User: A phenylalanine near the C-terminus of my target, a DUF1811 domain-containing protein from Bacilli, lies against the first helix of an 86-residue minibinder.

The target is: MPSQLLSDMSKDQLLEEMSSCQRKATAALKDGVTNEYQVYEQRYFLAKSYLIDRTTIESGTTYGLATTTDLFIVEYLDGIMAYGTILGAKEKRAFPIGRLVPLDFTRDSS

The starting binder is: SRRRRIVEFLIGLFGDFPEGIPLLVELAKELREIYEEYVKKRPEGISEEEAKRAMKEFREAMIEALELLGYEEEAEEVKRIAEEDQ

Modelled complex:
């Protein structure tokens, strides 16, 4: 059976879980089992979310959403979930913070 | 540089799963339509030269991101698309 909840895993365990999810998602995609792919993709990003320092995520800021071309405006965080609105849409959505990709184009660092 | 930051952003969006790679190629095809529909038609009047430079910069970042991720054939496809828009 499953060994641990993601919230109980160490950093090394979370990294290993992410790698395992990537392999299983790839296998599911090759087999044409879309539901399995989606399960492992989501678990990958949930695991990644536990590795992210939540204080680096800024309310009011726009982020990219991994595996999409959508932009997401974060309104607030609750645990590892970011709540907000996709640019151009009206409904509220929630995504694990591991899906958020910073827009660093205007940053001064290289 | 801005090009490097765009490359890093694209890797962040699509590098985790291969499902995203076709989206990069499709985006490269759509850049001309985005230029025609949103930039050129807008009353604010961004110059045609500025829009072309932005489109070229973004496609170059896409090509570099694909090459860094190991998708050489897809990178060549984006190069071909960019040449068709010349």
């Amino acid at each position: 059976m499953p060994s641990q909840l993601l919230s109980d895993m160490s950093k090394d365990q979370l990294l290993e879980e992410m790698s395992s999810c990537q392999r299983k998602a790839t296998a599911a995609l090759k087999d044409g089992v879309t539901n399995e792919y989606q399960v492992y993709e989501q678990r990958y990003f949930l695991a990644k979310s536990y590795l992210i320092d939540r204080t680096t995520i800024e309310s009011g800021t726009t982020y990219g959403l991994a595996t999409t071309t959508d932009l997401f405006i974060v309104e607030y965080l609750d645990g590892i979930m970011a709540y907000g609105t996709i640019l151009g849409a009206k409904e509220k959505r929630a995504f694990p913070i591991g899906r958020l990709v910073p827009l660093d184009f205007t940053r001064d660092s290289s | 540089s801005r090009r490097r930051r765009i490359v890093e952003f694209l890797i962040g969006l699509f590098g985790d799963f291969p499902e995203g790679i076709p989206l990069l190629v499709e985006l490269a095809k759509e850049l001309r339509e985005i230029y025609e529909e949103y930039v050129k038609k807008r009353p604010e009047g961004i110059s045609e030269e500025e829009a072309k430079r932005a489109m070229k910069e973004f496609r170059e970042a896409m090509i570099e991101a694909l090459e860094l991720l190991g998708y050489e054939e897809e990178a060549e496809e984006v190069k071909r698309i960019a040449e068709e828009d010349q």

How do they meet?

Model: That phenylalanine is F105. The binder's first helix runs from it past target V101 to T67, and the following loop reaches a helical surface bearing target Y44, F45 and K48. All structures here, and any gain, loss or lack of change, are computed rather than measured.

User: What does R5P do in the binder? R5 rests against target D104, F105 and R107.

Model: The mutant is predicted to bind much more weakly, with no reliable placement on the target. Proline removes the long side chain and probably distorts the first helix too.

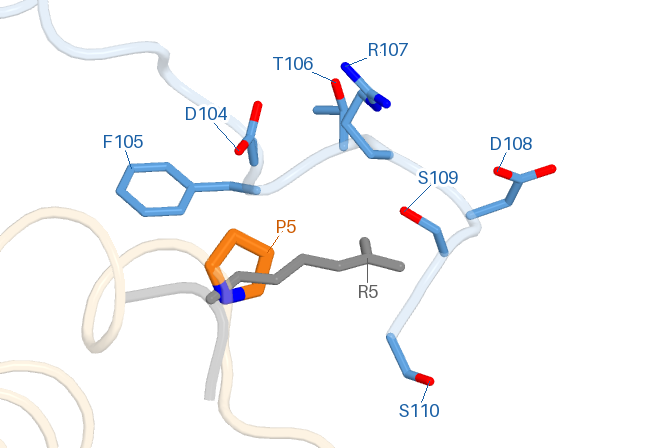
R5P near target D104, F105 and R107, with the old side chain gray, the new one orange and target residues blue. Only one of the repeated predictions is pictured each time, with dashes for its possible hydrogen bonds; the text goes by what most predictions agree on, which may be fewer bonds.

User: And D16Q? This binder loop aspartate touches target Y44 and F45, hydrogen-bonds to Y44 and, through backbone, to Q22, and forms a salt bridge with K48.

Model: Predicted binding is far weaker, and the bound arrangement is uncertain. Glutamine can still hydrogen-bond, but it is longer and neutral, so it likely fits poorly between target Y44 and the positive K48.

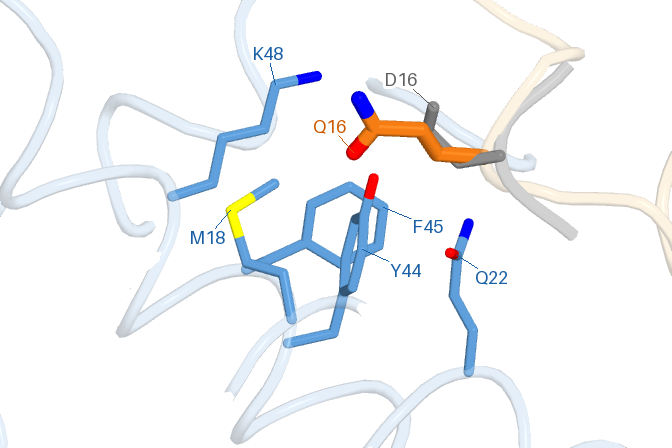
D16Q beside target Q22, Y44, F45 and K48.

User: Binder G12 only grazes target A66 and V101. What about G12V?

Model: It underperforms badly in silico, leaving no dependable contacts to read. The helix may pass too close to the target here to admit a branched side chain.

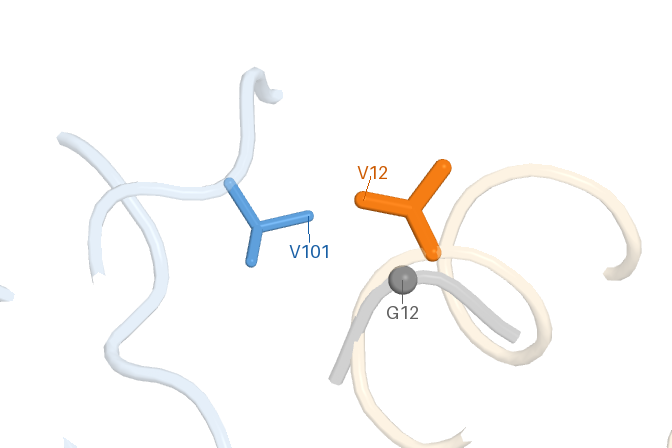
G12V next to target V101.

User: How does F14L fare? Binder F14, late in the first helix, leans on target T67.

Model: By the model, it is much less likely to bind. No clear complex emerges, but leucine may be unable to replace the ring's broad packing surface.

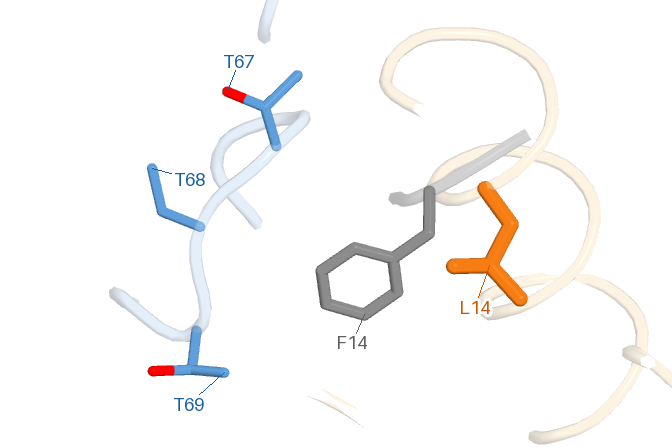
F14L by target T67, T68 and T69.

User: What if the arginine beside target D104, F105 and R107 reverses charge, as R5E?

Model: Predicted binding is much weaker, with no settled position for the binder. Repulsion from target D104 could add to the cost of losing arginine's contacts.

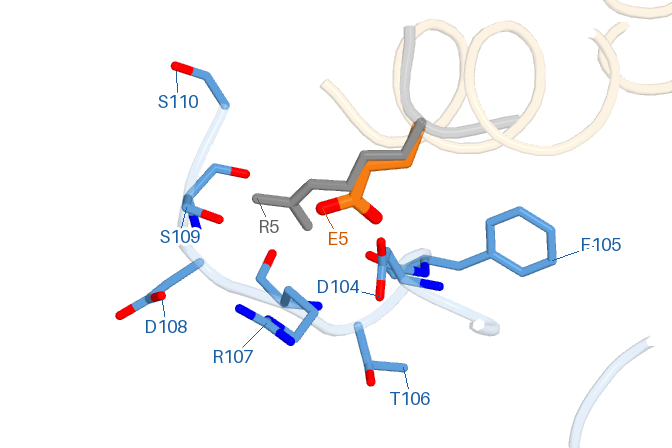
R5E with target D104, F105 and R107.

User: Suppose R5A shortens that arginine and comes with L13E. Binder L13 sits against target G64, L65 and V101 and shares a backbone hydrogen bond with T67.

Model: The pair underperforms by a wide margin in silico and cannot be placed reliably. Burying a charge on a nonpolar patch is probably costly, though losing the arginine could matter as much.

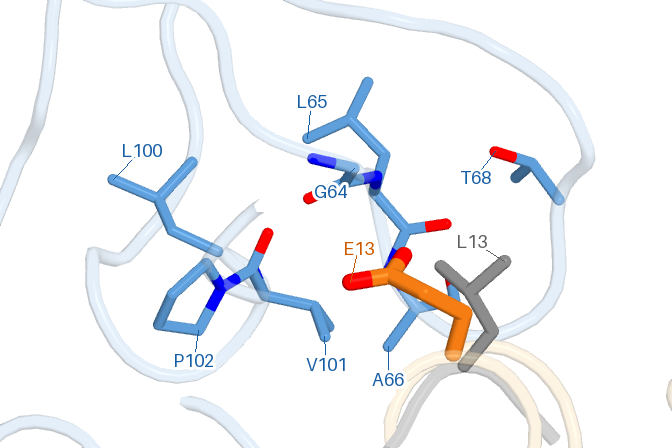
L13E among target G64, L65 and V101.

User: Does G12M suit the glycine's spot at the edge of target A66 and V101?

Model: This mutant is predicted to bind far more weakly, and its docking is unresolved. Flexible methionine fails as valine does, suggesting a need for glycine's small size or backbone freedom.

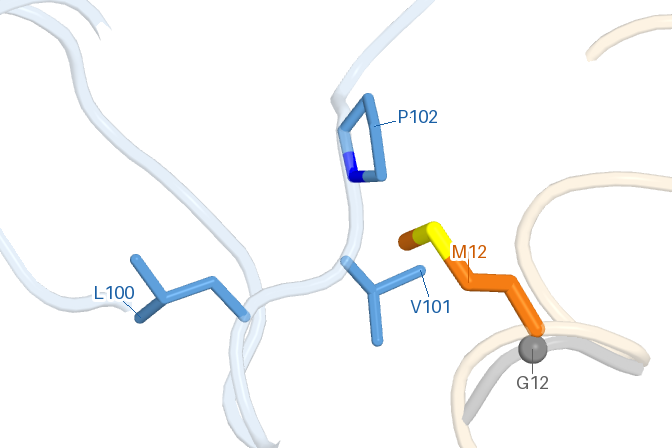
G12M near target L100, V101 and P102.

User: What about R5K with F14W, replacing the arginine at target D104, F105 and R107 and the ring at target T67?

Model: Predicted binding is weaker, though the drop is smaller than those so far. The contacts are uncertain. Keeping a positive charge and an aromatic ring may preserve part of the fit, but the two effects cannot be separated.

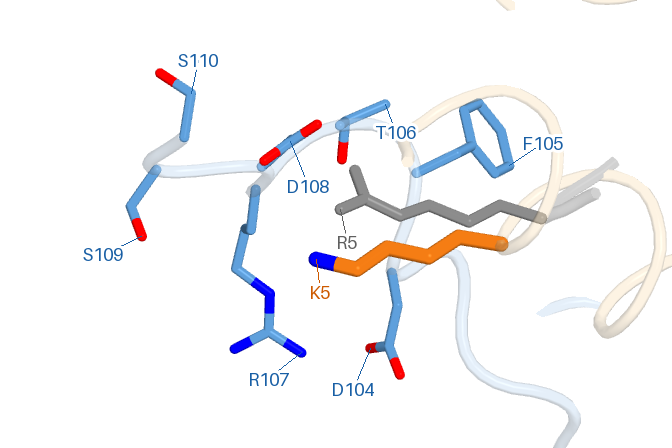
R5K alongside target D104, F105 and R107.

User: And I6S with F17Y? Binder I6 touches target F105, while the loop's F17 nestles among target Q22, A25, E41, Y44 and F45.

Model: The model makes this mutant far less likely to bind and finds no convincing placement. Serine gives up nonpolar surface, and tyrosine's hydroxyl may crowd the pocket; either could be responsible.

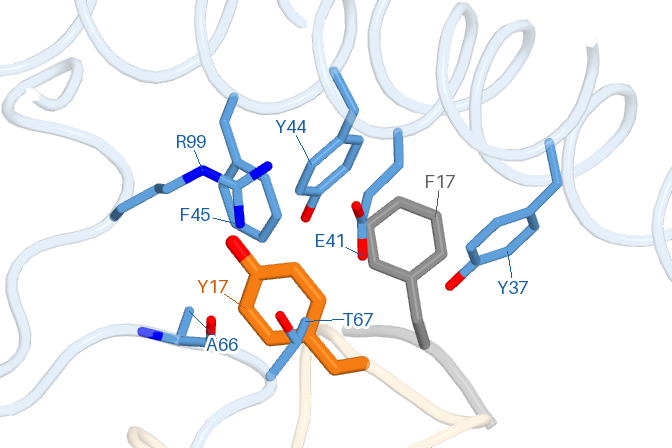
F17Y amid target Y37, E41, Y44 and F45.

User: Binder E19, in the second helix, contacts target Y37. What does E19M do?

Model: Predicted binding is about the same, so the starting design remains the parent sequence. M19 reaches target L29 as well as Y37, and binder F17 also picks up Y37, yet these additions bring no evident benefit.

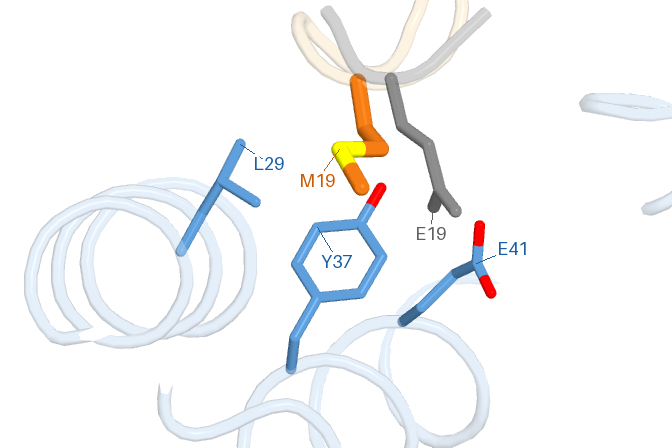
E19M beside target L29, Y37 and E41.

User: How about L13I with F17W, at the target's G64, L65 and V101 patch and its Y44 and F45 pocket, respectively?

Model: Together they greatly underperform in silico, without a trustworthy bound structure. Isoleucine branches close to the backbone and tryptophan is bulkier, so either may be a poor shape despite being hydrophobic.

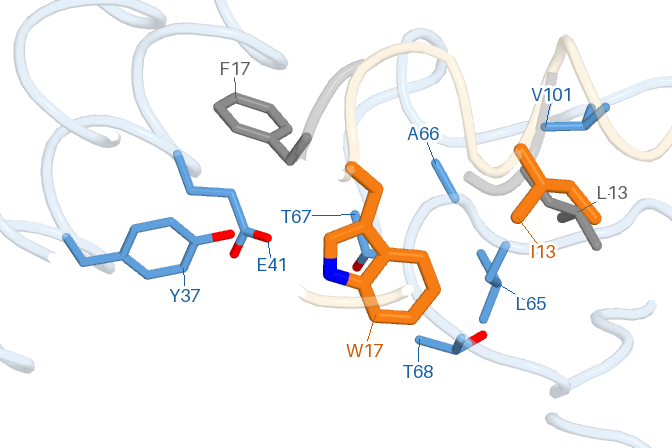
F17W and L13I with target Y37, E41, L65 and V101.

User: What happens with F14G and L23G? Binder F14 lies on target T67, which L23 in the second helix just brushes.

Model: The mutant is predicted to bind much more weakly, and its orientation is unclear. Two glycines strip away packing surface and probably loosen both helices.

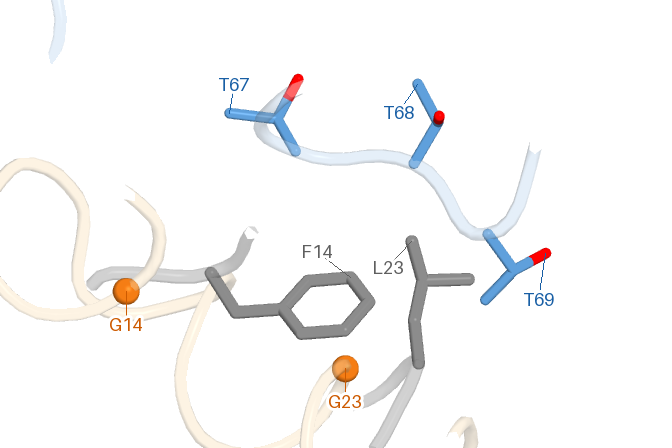
F14G and L23G near target T67, T68 and T69.

User: And E19K with G20A? Binder E19 touches target Y37, while G20 has no consistent partner.

Model: This pair is predicted to bind more tightly and becomes the parent sequence. K19 contacts target L29 and Y37, and A20 meets T67. Binder F14 gains target T69, and binder F17 gains Y37. Since E19M makes the same L29 and Y37 contacts without benefit, alanine may help by filling a gap and steadying the helix, or lysine's charge may suit nearby target E41. Neither substitution is tested alone.

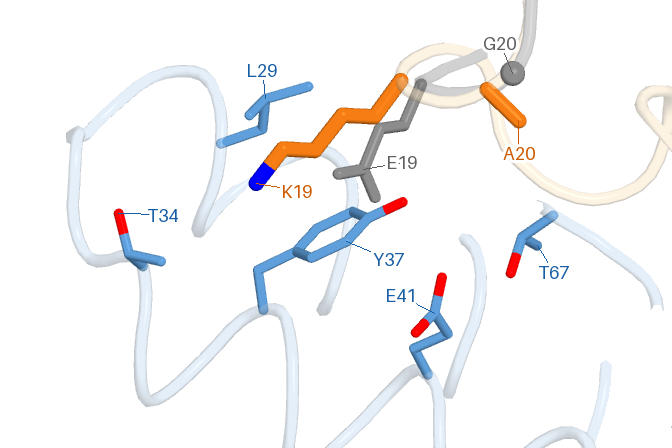
E19K and G20A with target L29, Y37, E41 and T67.

User: On that parent sequence, what does I6L do where isoleucine meets target F105?

Model: Predicted binding is stronger, and L6 is carried forward. Its partner is still target F105, so the contacts alone don't explain the gain. Leucine may fit the ring better, and it generally favors helices more.

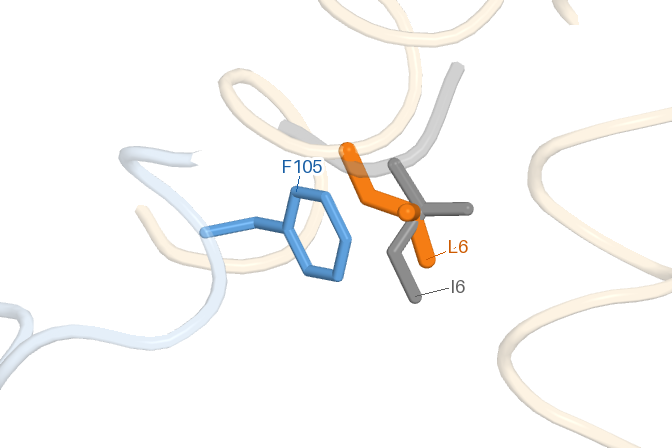
I6L against target F105.

User: What if that leucine on target F105 changes again, as L6V?

Model: The mutant underperforms in silico, so leucine stays. Valine still touches F105, but it is shorter and, like isoleucine, branches near the backbone, which may suit this helical position less.

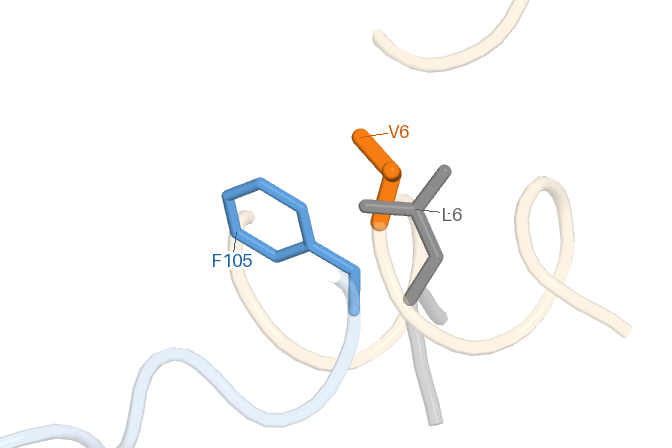
L6V against target F105.

User: How does D16L with F58N fare? Binder D16 engages target Q22, Y44, F45 and K48, and F58 in the third helix skims target F105.

Model: It is much less likely to bind, by the model, and no firm interface appears. Leucine cannot form the salt bridge, while asparagine might disturb the binder's own packing.

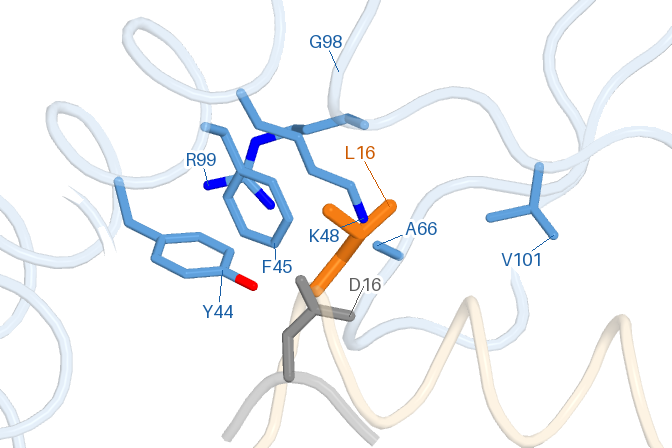
D16L near target Y44, F45 and K48.

User: What about D16E at that same site, with K19E replacing the lysine on target L29 and Y37?

Model: Predicted binding is far weaker, and the contacts cannot be assigned. Glutamate keeps the charge at position 16 but may overshoot aspartate's partners. The charge reversal at 19 may also contribute.

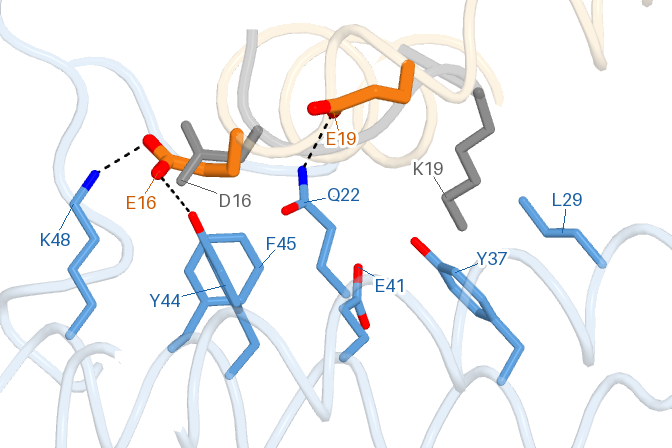
D16E and K19E with target L29, Y37, Y44 and K48.

User: And R2F with F9Y in the first helix? Binder R2 scarcely reaches target F105 and S109, while F9 lies against target V101, L103 and F105.

Model: The mutant underperforms heavily in silico. F2 settles on target F105 and Y9 adds target G64 and P102, while binder F14 loses target T69. The contacts don't readily explain so large a drop, though burying tyrosine's hydroxyl or losing arginine's charge might.

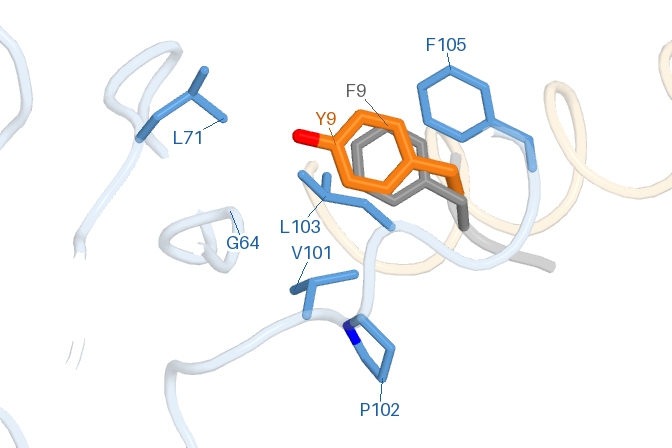
F9Y among target G64, V101, P102, L103 and F105.

User: What does L13M do? The leucine contacts target G64, L65 and V101, with its backbone bonded to T67.

Model: The mutant is predicted to bind more tightly and becomes the parent sequence. M13 keeps all those contacts, and binder R5 gains a hydrogen bond to the backbone of target D104. Unbranched, nonpolar methionine may let the helix seat more comfortably.

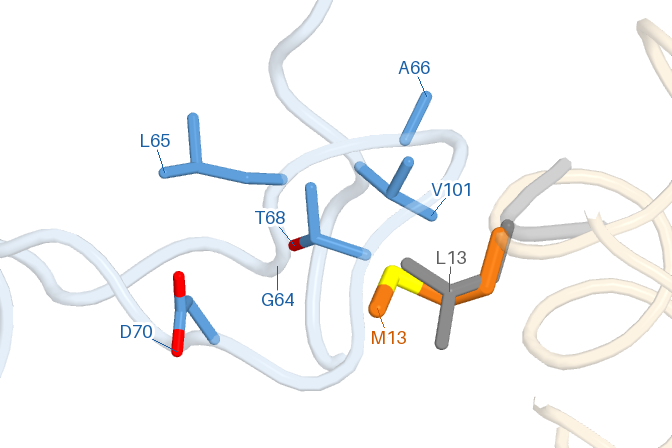
L13M beside target G64, L65 and V101.

User: Which design comes out best overall?

Model: The one carrying I6L, L13M, E19K and G20A, whose predicted binding is far stronger than the starting design's, with a confidently modelled interface.

Its sequence is: SRRRRLVEFLIGMFGDFPKAIPLLVELAKELREIYEEYVKKRPEGISEEEAKRAMKEFREAMIEALELLGYEEEAEEVKRIAEEDQ

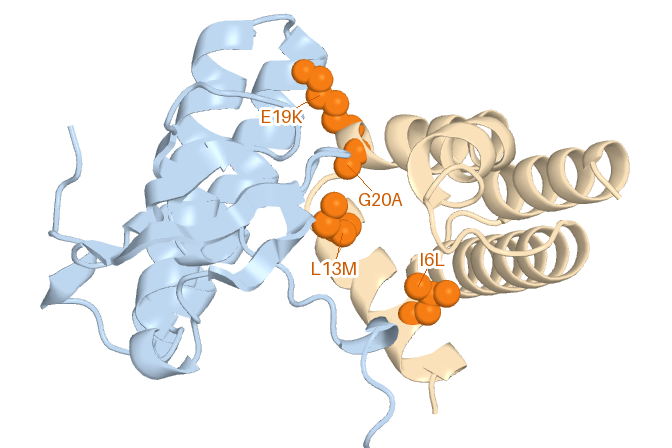
The whole final complex, with the target pale blue, the binder pale orange and side chains that differ from the start as orange spheres.

User: So what does this target want from a binder?

Model: Along the binder's first helix, the predictions favor arginine at 5, hydrogen-bonding to the backbone of target D104 and R107, and leucine at 6 against target F105. They favor phenylalanine at 9 and methionine at 13 over the nonpolar patch around target V101, glycine at 12, and phenylalanine at 14 by target T69.

In the loop, they favor aspartate at 16 for target Y44 and K48, and phenylalanine at 17 in the neighboring pocket. In the second helix, lysine at 19 and alanine at 20 are favored as a pair, covering target L29, Y37 and T67.

The predictions argue against proline or an acid at 5, added bulk at 12, and removing the ring at 14 or the charge at 16. Larger aromatics at 9 and 17 and a charge at 13 also look unfavorable, though that evidence comes only from double mutants.